Designing a minibinder for holo-[acyl-carrier-protein] synthase

The target, holo-[acyl-carrier-protein] synthase from Alphaproteobacteria: MNIIGTGIDIVDVKRIATILKKKNNFKKRIFSIHEIKQSKNKKKNYHFFAKRFAAKEAFSKALGVGISEGLNFNEIEVFNSSKGKPSIKIRGKSINVVKKVTKKKRIKIFLSLTDESKYAIAMVIIAML

The starting binder, 63 residues long: DLARFMREVLEYLSELIGKMSEEQVRKMAEVFNKIFEQFKEAGVPPEQVEEMRKQVEKVLRRR

Predicted structure:
Amino acid sequence: MNIIGTGIDIVDVKRIATILKKKNNFKKRIFSIHEIKQSKNKKKNYHFFAKRFAAKEAFSKALGVGISEGLNFNEIEVFNSSKGKPSIKIRGKSINVVKKVTKKKRIKIFLSLTDESKYAIAMVIIAML
Amino acid sequence: DLARFMREVLEYLSELIGKMSEEQVRKMAEVFNKIFEQFKEAGVPPEQVEEMRKQVEKVLRRR
Repeated sequence: MNIIGTGIDIVDVKRIATILKKKNNFKKRIFSIHEIKQSKNKKKNYHFFAKRFAAKEAFSKALGVGISEGLNFNEIEVFNSSKGKPSIKIRGKSINVVKKVTKKKRIKIFLSLTDESKYAIAMVIIAML
Repeated sequence: DLARFMREVLEYLSELIGKMSEEQVRKMAEVFNKIFEQFKEAGVPPEQVEEMRKQVEKVLRRR
């Protein structure tokens, strides 16, 4: 197992809340349909979204490419595994971006995320199998 | 919970450190230095930031 990259991001939840209140187009551009649907079960969904935004930023940093290289944040989906552990799944056209960077090798994505008071924090490690 | 987050991060690092090149370790240290500055700016107490830094450095020194 070889490490391709690492990324970490810290997001101000209040900033996310402000943006989501004013720009509905932002929500659909950044979050997958599944993530938006999942958020409806959360009392404090701004923390939910901020954690997912931080995770997507952290993933982009770990991969070493971003939106300018064709990586779409609504295609970097944070989901919960059967044991409730958060994981990342890549969808759509962003699969091709990831395959290009990783030379089509199999990868493992390590994700840890949390929120603390007014911040959301995520770390991503990408390893080649 | 920041403590739980750091425990998970340190567990990942401990699992992976033996498979990292010297360049990867150096880049990881730079990432953590940037993050610890962000923690300070976010108001995390300096003594807590310093403890987290020492824990990361200990893991990175294993290689």

The site is mostly beta strand, with nonpolar target side chains such as I3, I8, I10, F110, I121 and M123 beside polar ones such as T6, S112 and T114. The binder lays its first two helices across this surface. All structures and binding outcomes here are computed, not measured in a lab. Each round alters the working design, meaning the best one so far.

1. If we introduce E to Q at position 8 and V to A at position 31, should we expect the binder to improve? Yes, improvement is expected, and both substitutions carry forward. In the first helix, neutral Q8 keeps the glutamate's hydrogen bond to target S112 and also packs against it. In the second helix, position 31 goes from grazing target T6 to grazing I8. Neither substitution can be credited alone.

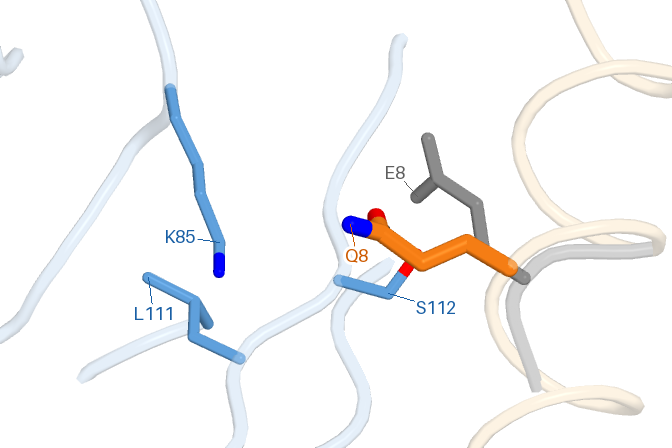
E to Q at position 8 beside target K85, L111 and S112, with the old side chain gray, the new one orange and the target's residues blue. The close-ups each come from a single predicted structure, whose polar contacts are dashed; the text counts only contacts that most of the models share.

2. Were the binder to carry K to L at position 19, how would it fare? It is predicted to do far better, so this becomes the working design. Both side chains rest against target M1 from the end of the first helix. The contact is the same, but nonpolar leucine is probably a better partner for methionine than charged lysine is.

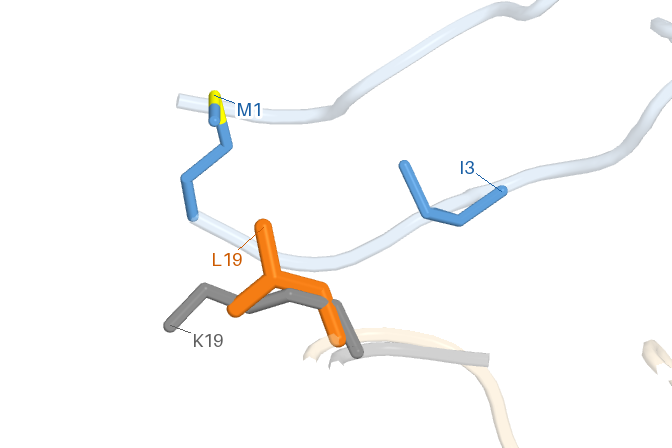
K to L at position 19, with target M1 and I3.

3. How does a variant with L to K at position 19 and V to L at position 44 stack up? Its predicted binding falls far behind. K19 still meets target M1, loop position 44 makes no lasting contact with either side chain, and binder I35 loses target I10. Since this reverses round 2, the lysine is the likely cause.

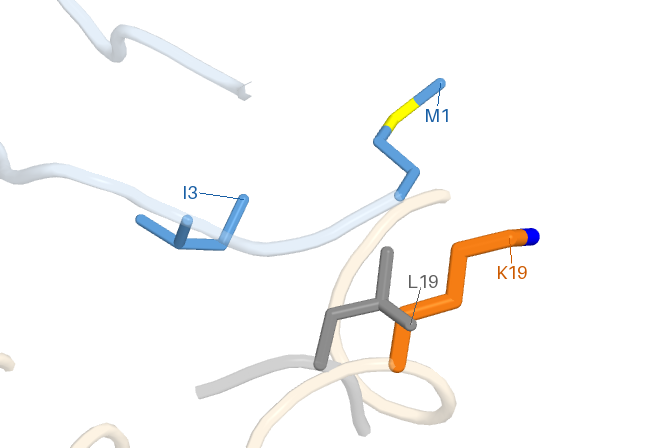
L to K at position 19, with target M1 and I3.

4. Should we expect L to M at position 19 to help? No meaningful change is expected, and leucine stays. Methionine lies against target M1 as leucine does, while binder Y12 picks up a hydrogen bond to target K85. This suggests that nonpolar character matters more here than exact shape.

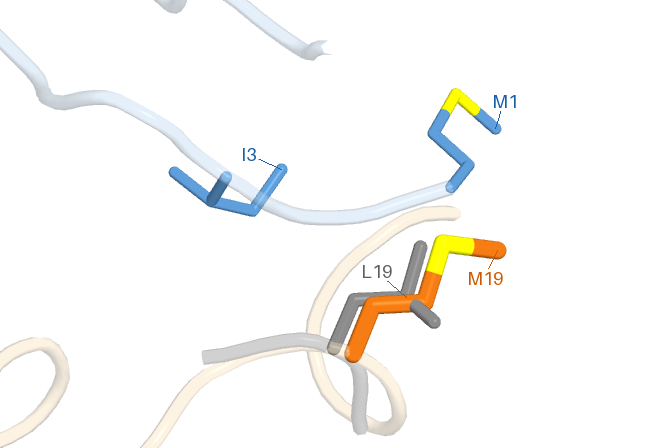
L to M at position 19, with target M1 and I3.

5. How would the binder fare with D to S at position 1, F to W at position 5 and Q to R at position 38? Better, by prediction, and all three are kept. S1 retains the backbone hydrogen bond to target T114, and R38 packs on target I10 as glutamine did. W5 still covers target S112, L113, T114 and I121, trades A122 and M123 for I8, and hydrogen bonds to the S112 backbone. Tryptophan's ring NH offers a donor that phenylalanine lacks, though its share of the gain is unknown.

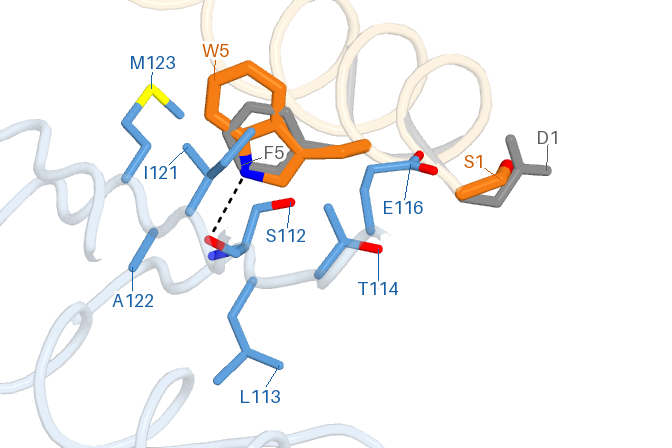
F to W at position 5 and D to S at position 1, with target S112, L113, T114, E116, I121, A122 and M123.

6. How does Q to D at position 24 compare with the working design? It is predicted to be behind. Early in the second helix, Q24 hydrogen bonds to the backbone of target I3. Aspartate still packs there but loses the bond, and binder M20 lets go of I3. The shorter, charged side chain probably cannot reach the backbone as glutamine does.

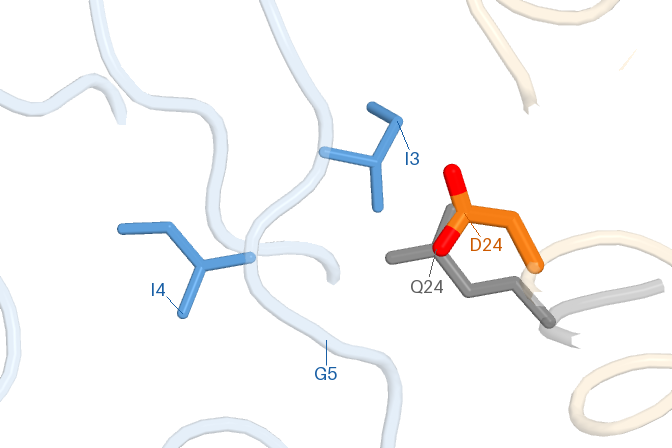
Q to D at position 24, with target I3, I4 and G5.

7. If we introduce A to G at position 29, should binding improve? No, expect about the same, so alanine stays. Neither residue at this second-helix position keeps a contact with the target. Glycine tends to loosen helices, but no clear cost shows here.

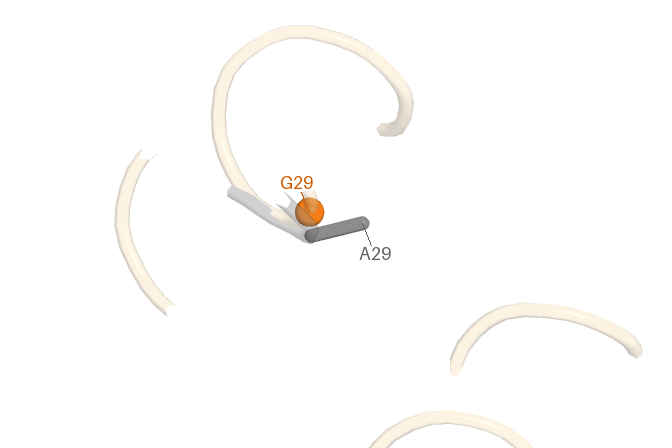
A to G at position 29, with no target residue close enough to draw.

8. Were the binder to carry L to G at position 2 and M to R at position 20, how would it do? The prediction is far worse. L2 makes a backbone hydrogen bond to target E116, and M20, in the loop between the helices, packs on target I3. The variant cannot be placed on the target with confidence, so its contacts are unknown. A floppier helix start or a charge against I3 could be responsible.

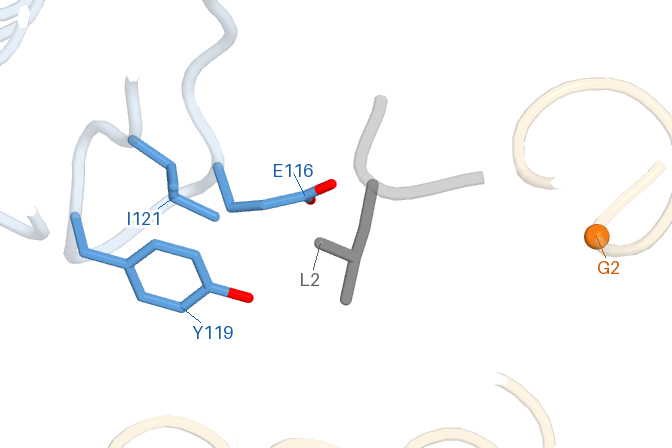
L to G at position 2, with the variant laid onto the earlier design's pose beside target E116, Y119 and I121.

9. Where does L to Y at position 16 stand against the working design? Far behind in predicted binding. From the first helix, L16 fits against target I3, F110 and I125. Tyrosine keeps I3 and F110 but swaps I125 for M1, and packing on target M123 shifts from binder Y12 to L13 and F32. The bulky ring and its hydroxyl seem a poor fit for this nonpolar patch.

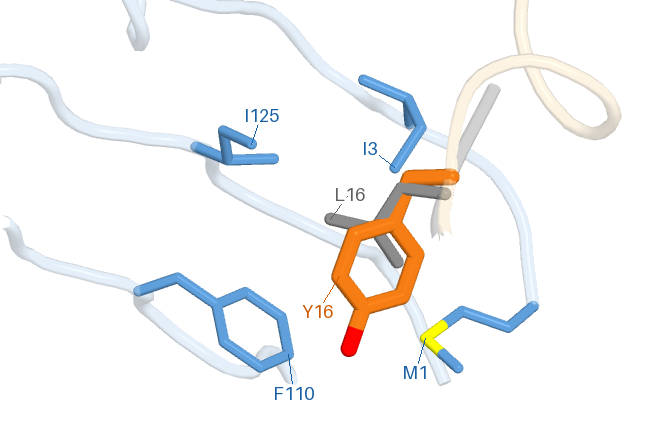
L to Y at position 16, with target M1, I3, F110 and I125.

10. Should we expect a gain from S to T at position 1 with F to Y at position 32? No, a decline is expected. T1 keeps the backbone bond to target T114. In the second helix, Y32 stays on target I8 and adds packing and a hydrogen bond with T6, while binder Q24 stops packing on target I3. The contacts do not clearly explain the decline, and an extra hydrogen bond is no guarantee of improvement.

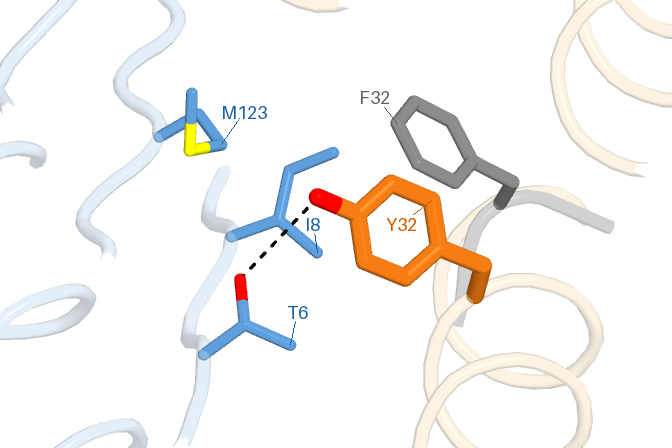
F to Y at position 32, with target T6, I8 and M123.

11. How would the binder fare with L to E at position 19? Likely worse, according to the prediction. Glutamate only brushes target M1. Binder L16 now reaches M1, but M20 loses target I3. With lysine and glutamate both trailing leucine, and methionine level with it, this spot appears to prefer a nonpolar side chain to either charge.

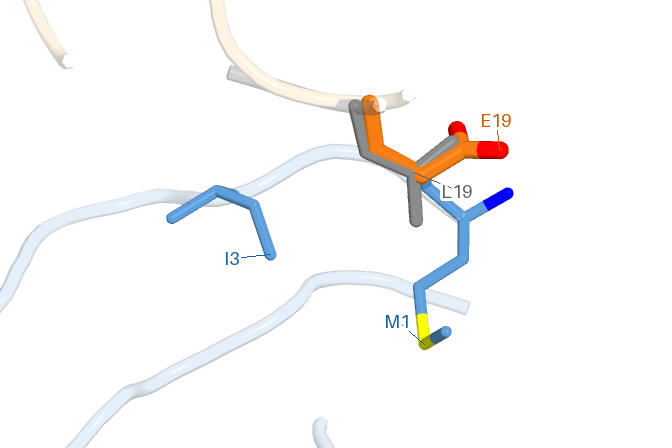
L to E at position 19, with target M1 and I3.

12. How does I to A at position 35 stack up? It is predicted to come out ahead and becomes the working design. Isoleucine touches target I8, D9 and I10, whereas alanine touches only I8. Yet contacts appear along the second helix: binder Q24 exchanges its packing on target I3 for a hydrogen bond to N2, M28 reaches target I125, and A31 meets target T6. The smaller side chain may let the helix settle more snugly.

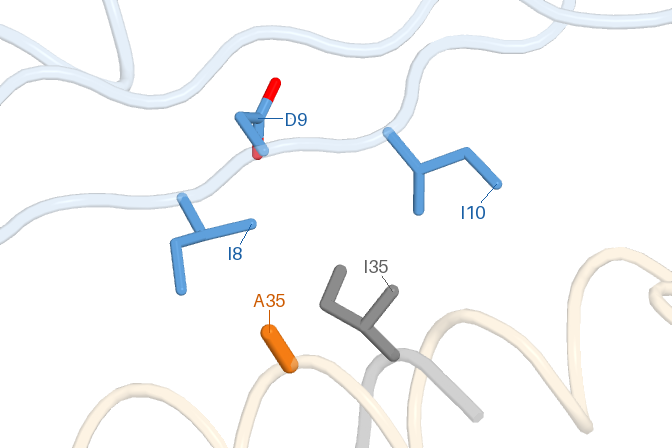
I to A at position 35, with target I8, D9 and I10.

13. If we introduce L to P at position 16, should we expect improvement? No, expect a decline. Proline holds target I3 but gives up F110 and I125. Binder S1 and L2 also lose their backbone bonds to target T114 and E116, although L2 finds new packing on Y119 and I121. Proline lacks the backbone NH a helix needs, so it probably distorts the first helix as well as underfilling the patch.

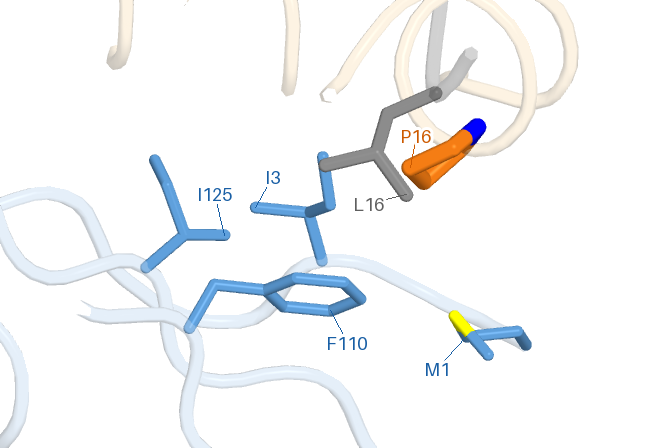
L to P at position 16, with target M1, I3, F110 and I125.

14. How would the binder do with E to Q at position 15, A to G at position 31 and R to K at position 38? Worse, in the prediction. Position 15 hardly meets the target either way, and G31 loses alanine's packing on target T6. By now R38 has a salt bridge with target D9 and a hydrogen bond to the I8 backbone. Lysine loses both yet stays near the like charge of target K61. Binder M28 and F32 also lose target I125 and M123, respectively, and the blame cannot be apportioned.

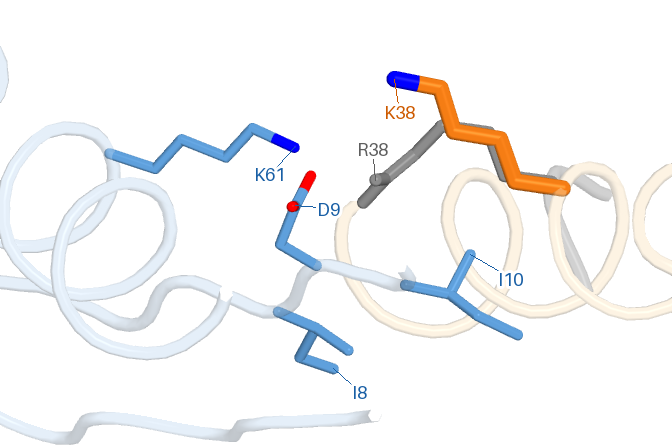
R to K at position 38, with target I8, D9, I10 and K61.

15. How does the combination of M to S at position 28, F to A at position 39 and V to Q at position 44 compare? Predicted binding is roughly level, and none is kept. S28 loses target I125 but hydrogen bonds to T6. A39 gives up phenylalanine's packing on target I8, I10 and I121, while Q44 replaces packing on target Y119 with a hydrogen bond. The new polar contacts may offset the lost nonpolar ones.

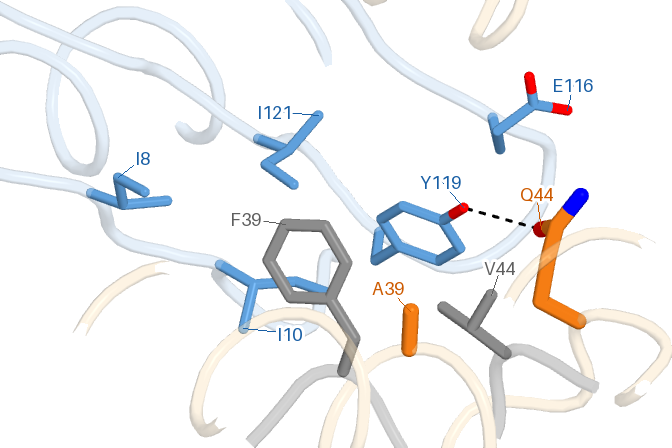
F to A at position 39 and V to Q at position 44, with target I8, I10, E116, Y119 and I121.

16. Should we expect Q to E at position 24 with A to W at position 35 to help? No, a large decline is expected. E24 keeps the bond to the target I3 backbone but loses the one to N2. W35 spreads over target T6, G7 and I8, while binder A31 and F32 lose T6 and M123. Binder E15 gains a salt bridge to target K108 to no avail. Tryptophan may prop the helix away, which would fit round 12, but the acid at 24 could also contribute.

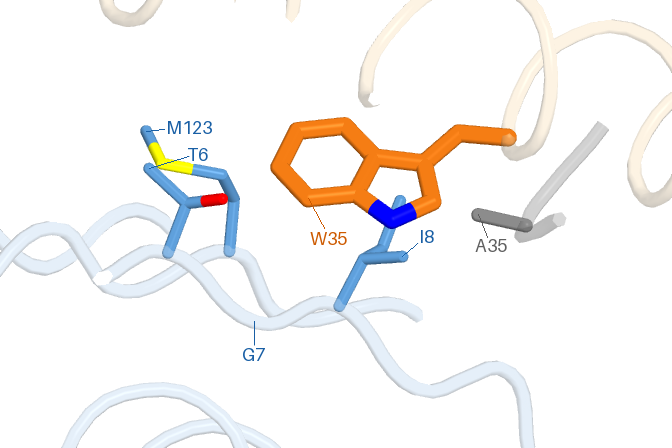
A to W at position 35, with target T6, G7, I8 and M123.

17. Were the binder to carry R to H at position 38, how would it fare? It is predicted to be on par, so arginine stays. Histidine merely grazes target I10, dropping the salt bridge to D9 and the bond to the I8 backbone. It also avoids arginine's repulsion with target K61, which may balance those losses. Losing the salt bridge therefore seems insufficient to explain round 14.

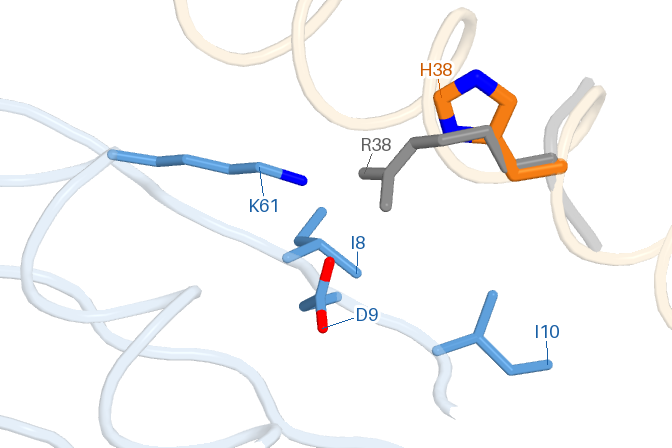
R to H at position 38, with target I8, D9, I10 and K61.

18. How does L to P at position 13 measure up? Far behind, by prediction. Proline packs on target I125, which leucine only skims. However, binder S1 loses its bond to target T114, and W5 loses both target I8 and its bond to the S112 backbone. As at position 16, proline probably bends the first helix and disturbs distant contacts.

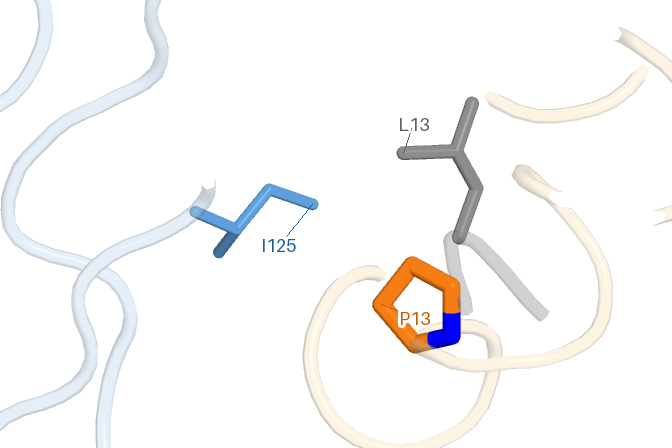
L to P at position 13, with target I125.

19. If we introduce V to L at position 44, should the binder improve? No meaningful change is expected, and valine stays. Both nonpolar side chains rest on target Y119 from the loop after the second helix. This tolerance supports lysine as the likely cause of the decline in round 3.

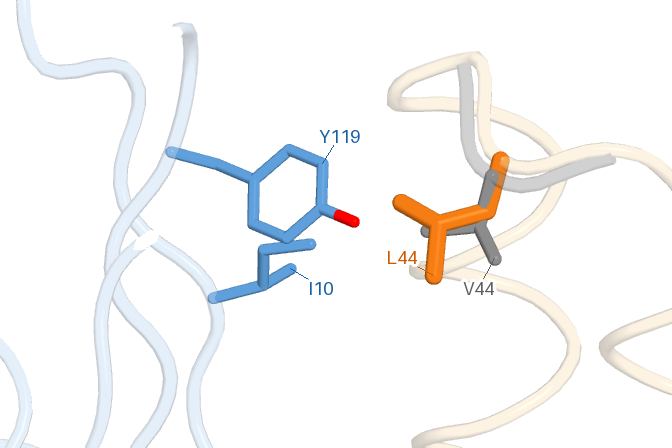
V to L at position 44, with target I10 and Y119.

The best design is that of round 12, which carries S1, W5, Q8, L19, A31, A35 and R38. It is predicted to bind far better than the starting binder, with a confidently modelled interface.

Its sequence: SLARWMRQVLEYLSELIGLMSEEQVRKMAEAFNKAFERFKEAGVPPEQVEEMRKQVEKVLRRR

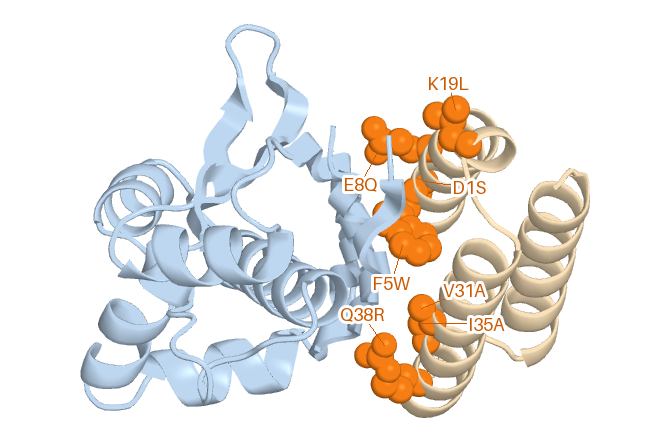
The whole final complex, with the target pale blue, the binder pale orange and the side chains that differ from the start as orange spheres.

For this target, the predictions favor an unbroken first helix with nonpolar side chains along the strands. Leucine suits position 16, against target I3, F110 and I125, and leucine or methionine suits position 19, against target M1. In the best design, binder W5 and Y12 combine aromatic packing with hydrogen bonds to the target backbone at S112 and L111, and Q8 bonds to target S112, though none of these was changed alone.

On the second helix, the predictions favor glutamine at 24, reaching target N2 and the I3 backbone, and a small alanine at 35, over target I8. Binder F32 and F39 supply further packing, although F39 can be traded away alongside other substitutions. Positions 29, 38 and 44 tolerate some change. The predictions argue against charge at 19, aspartate at 24, tyrosine at 16 and proline at 13 or 16. Tryptophan at 35, glycine at 2 and arginine at 20 are also suspect, but each was tried only with another substitution.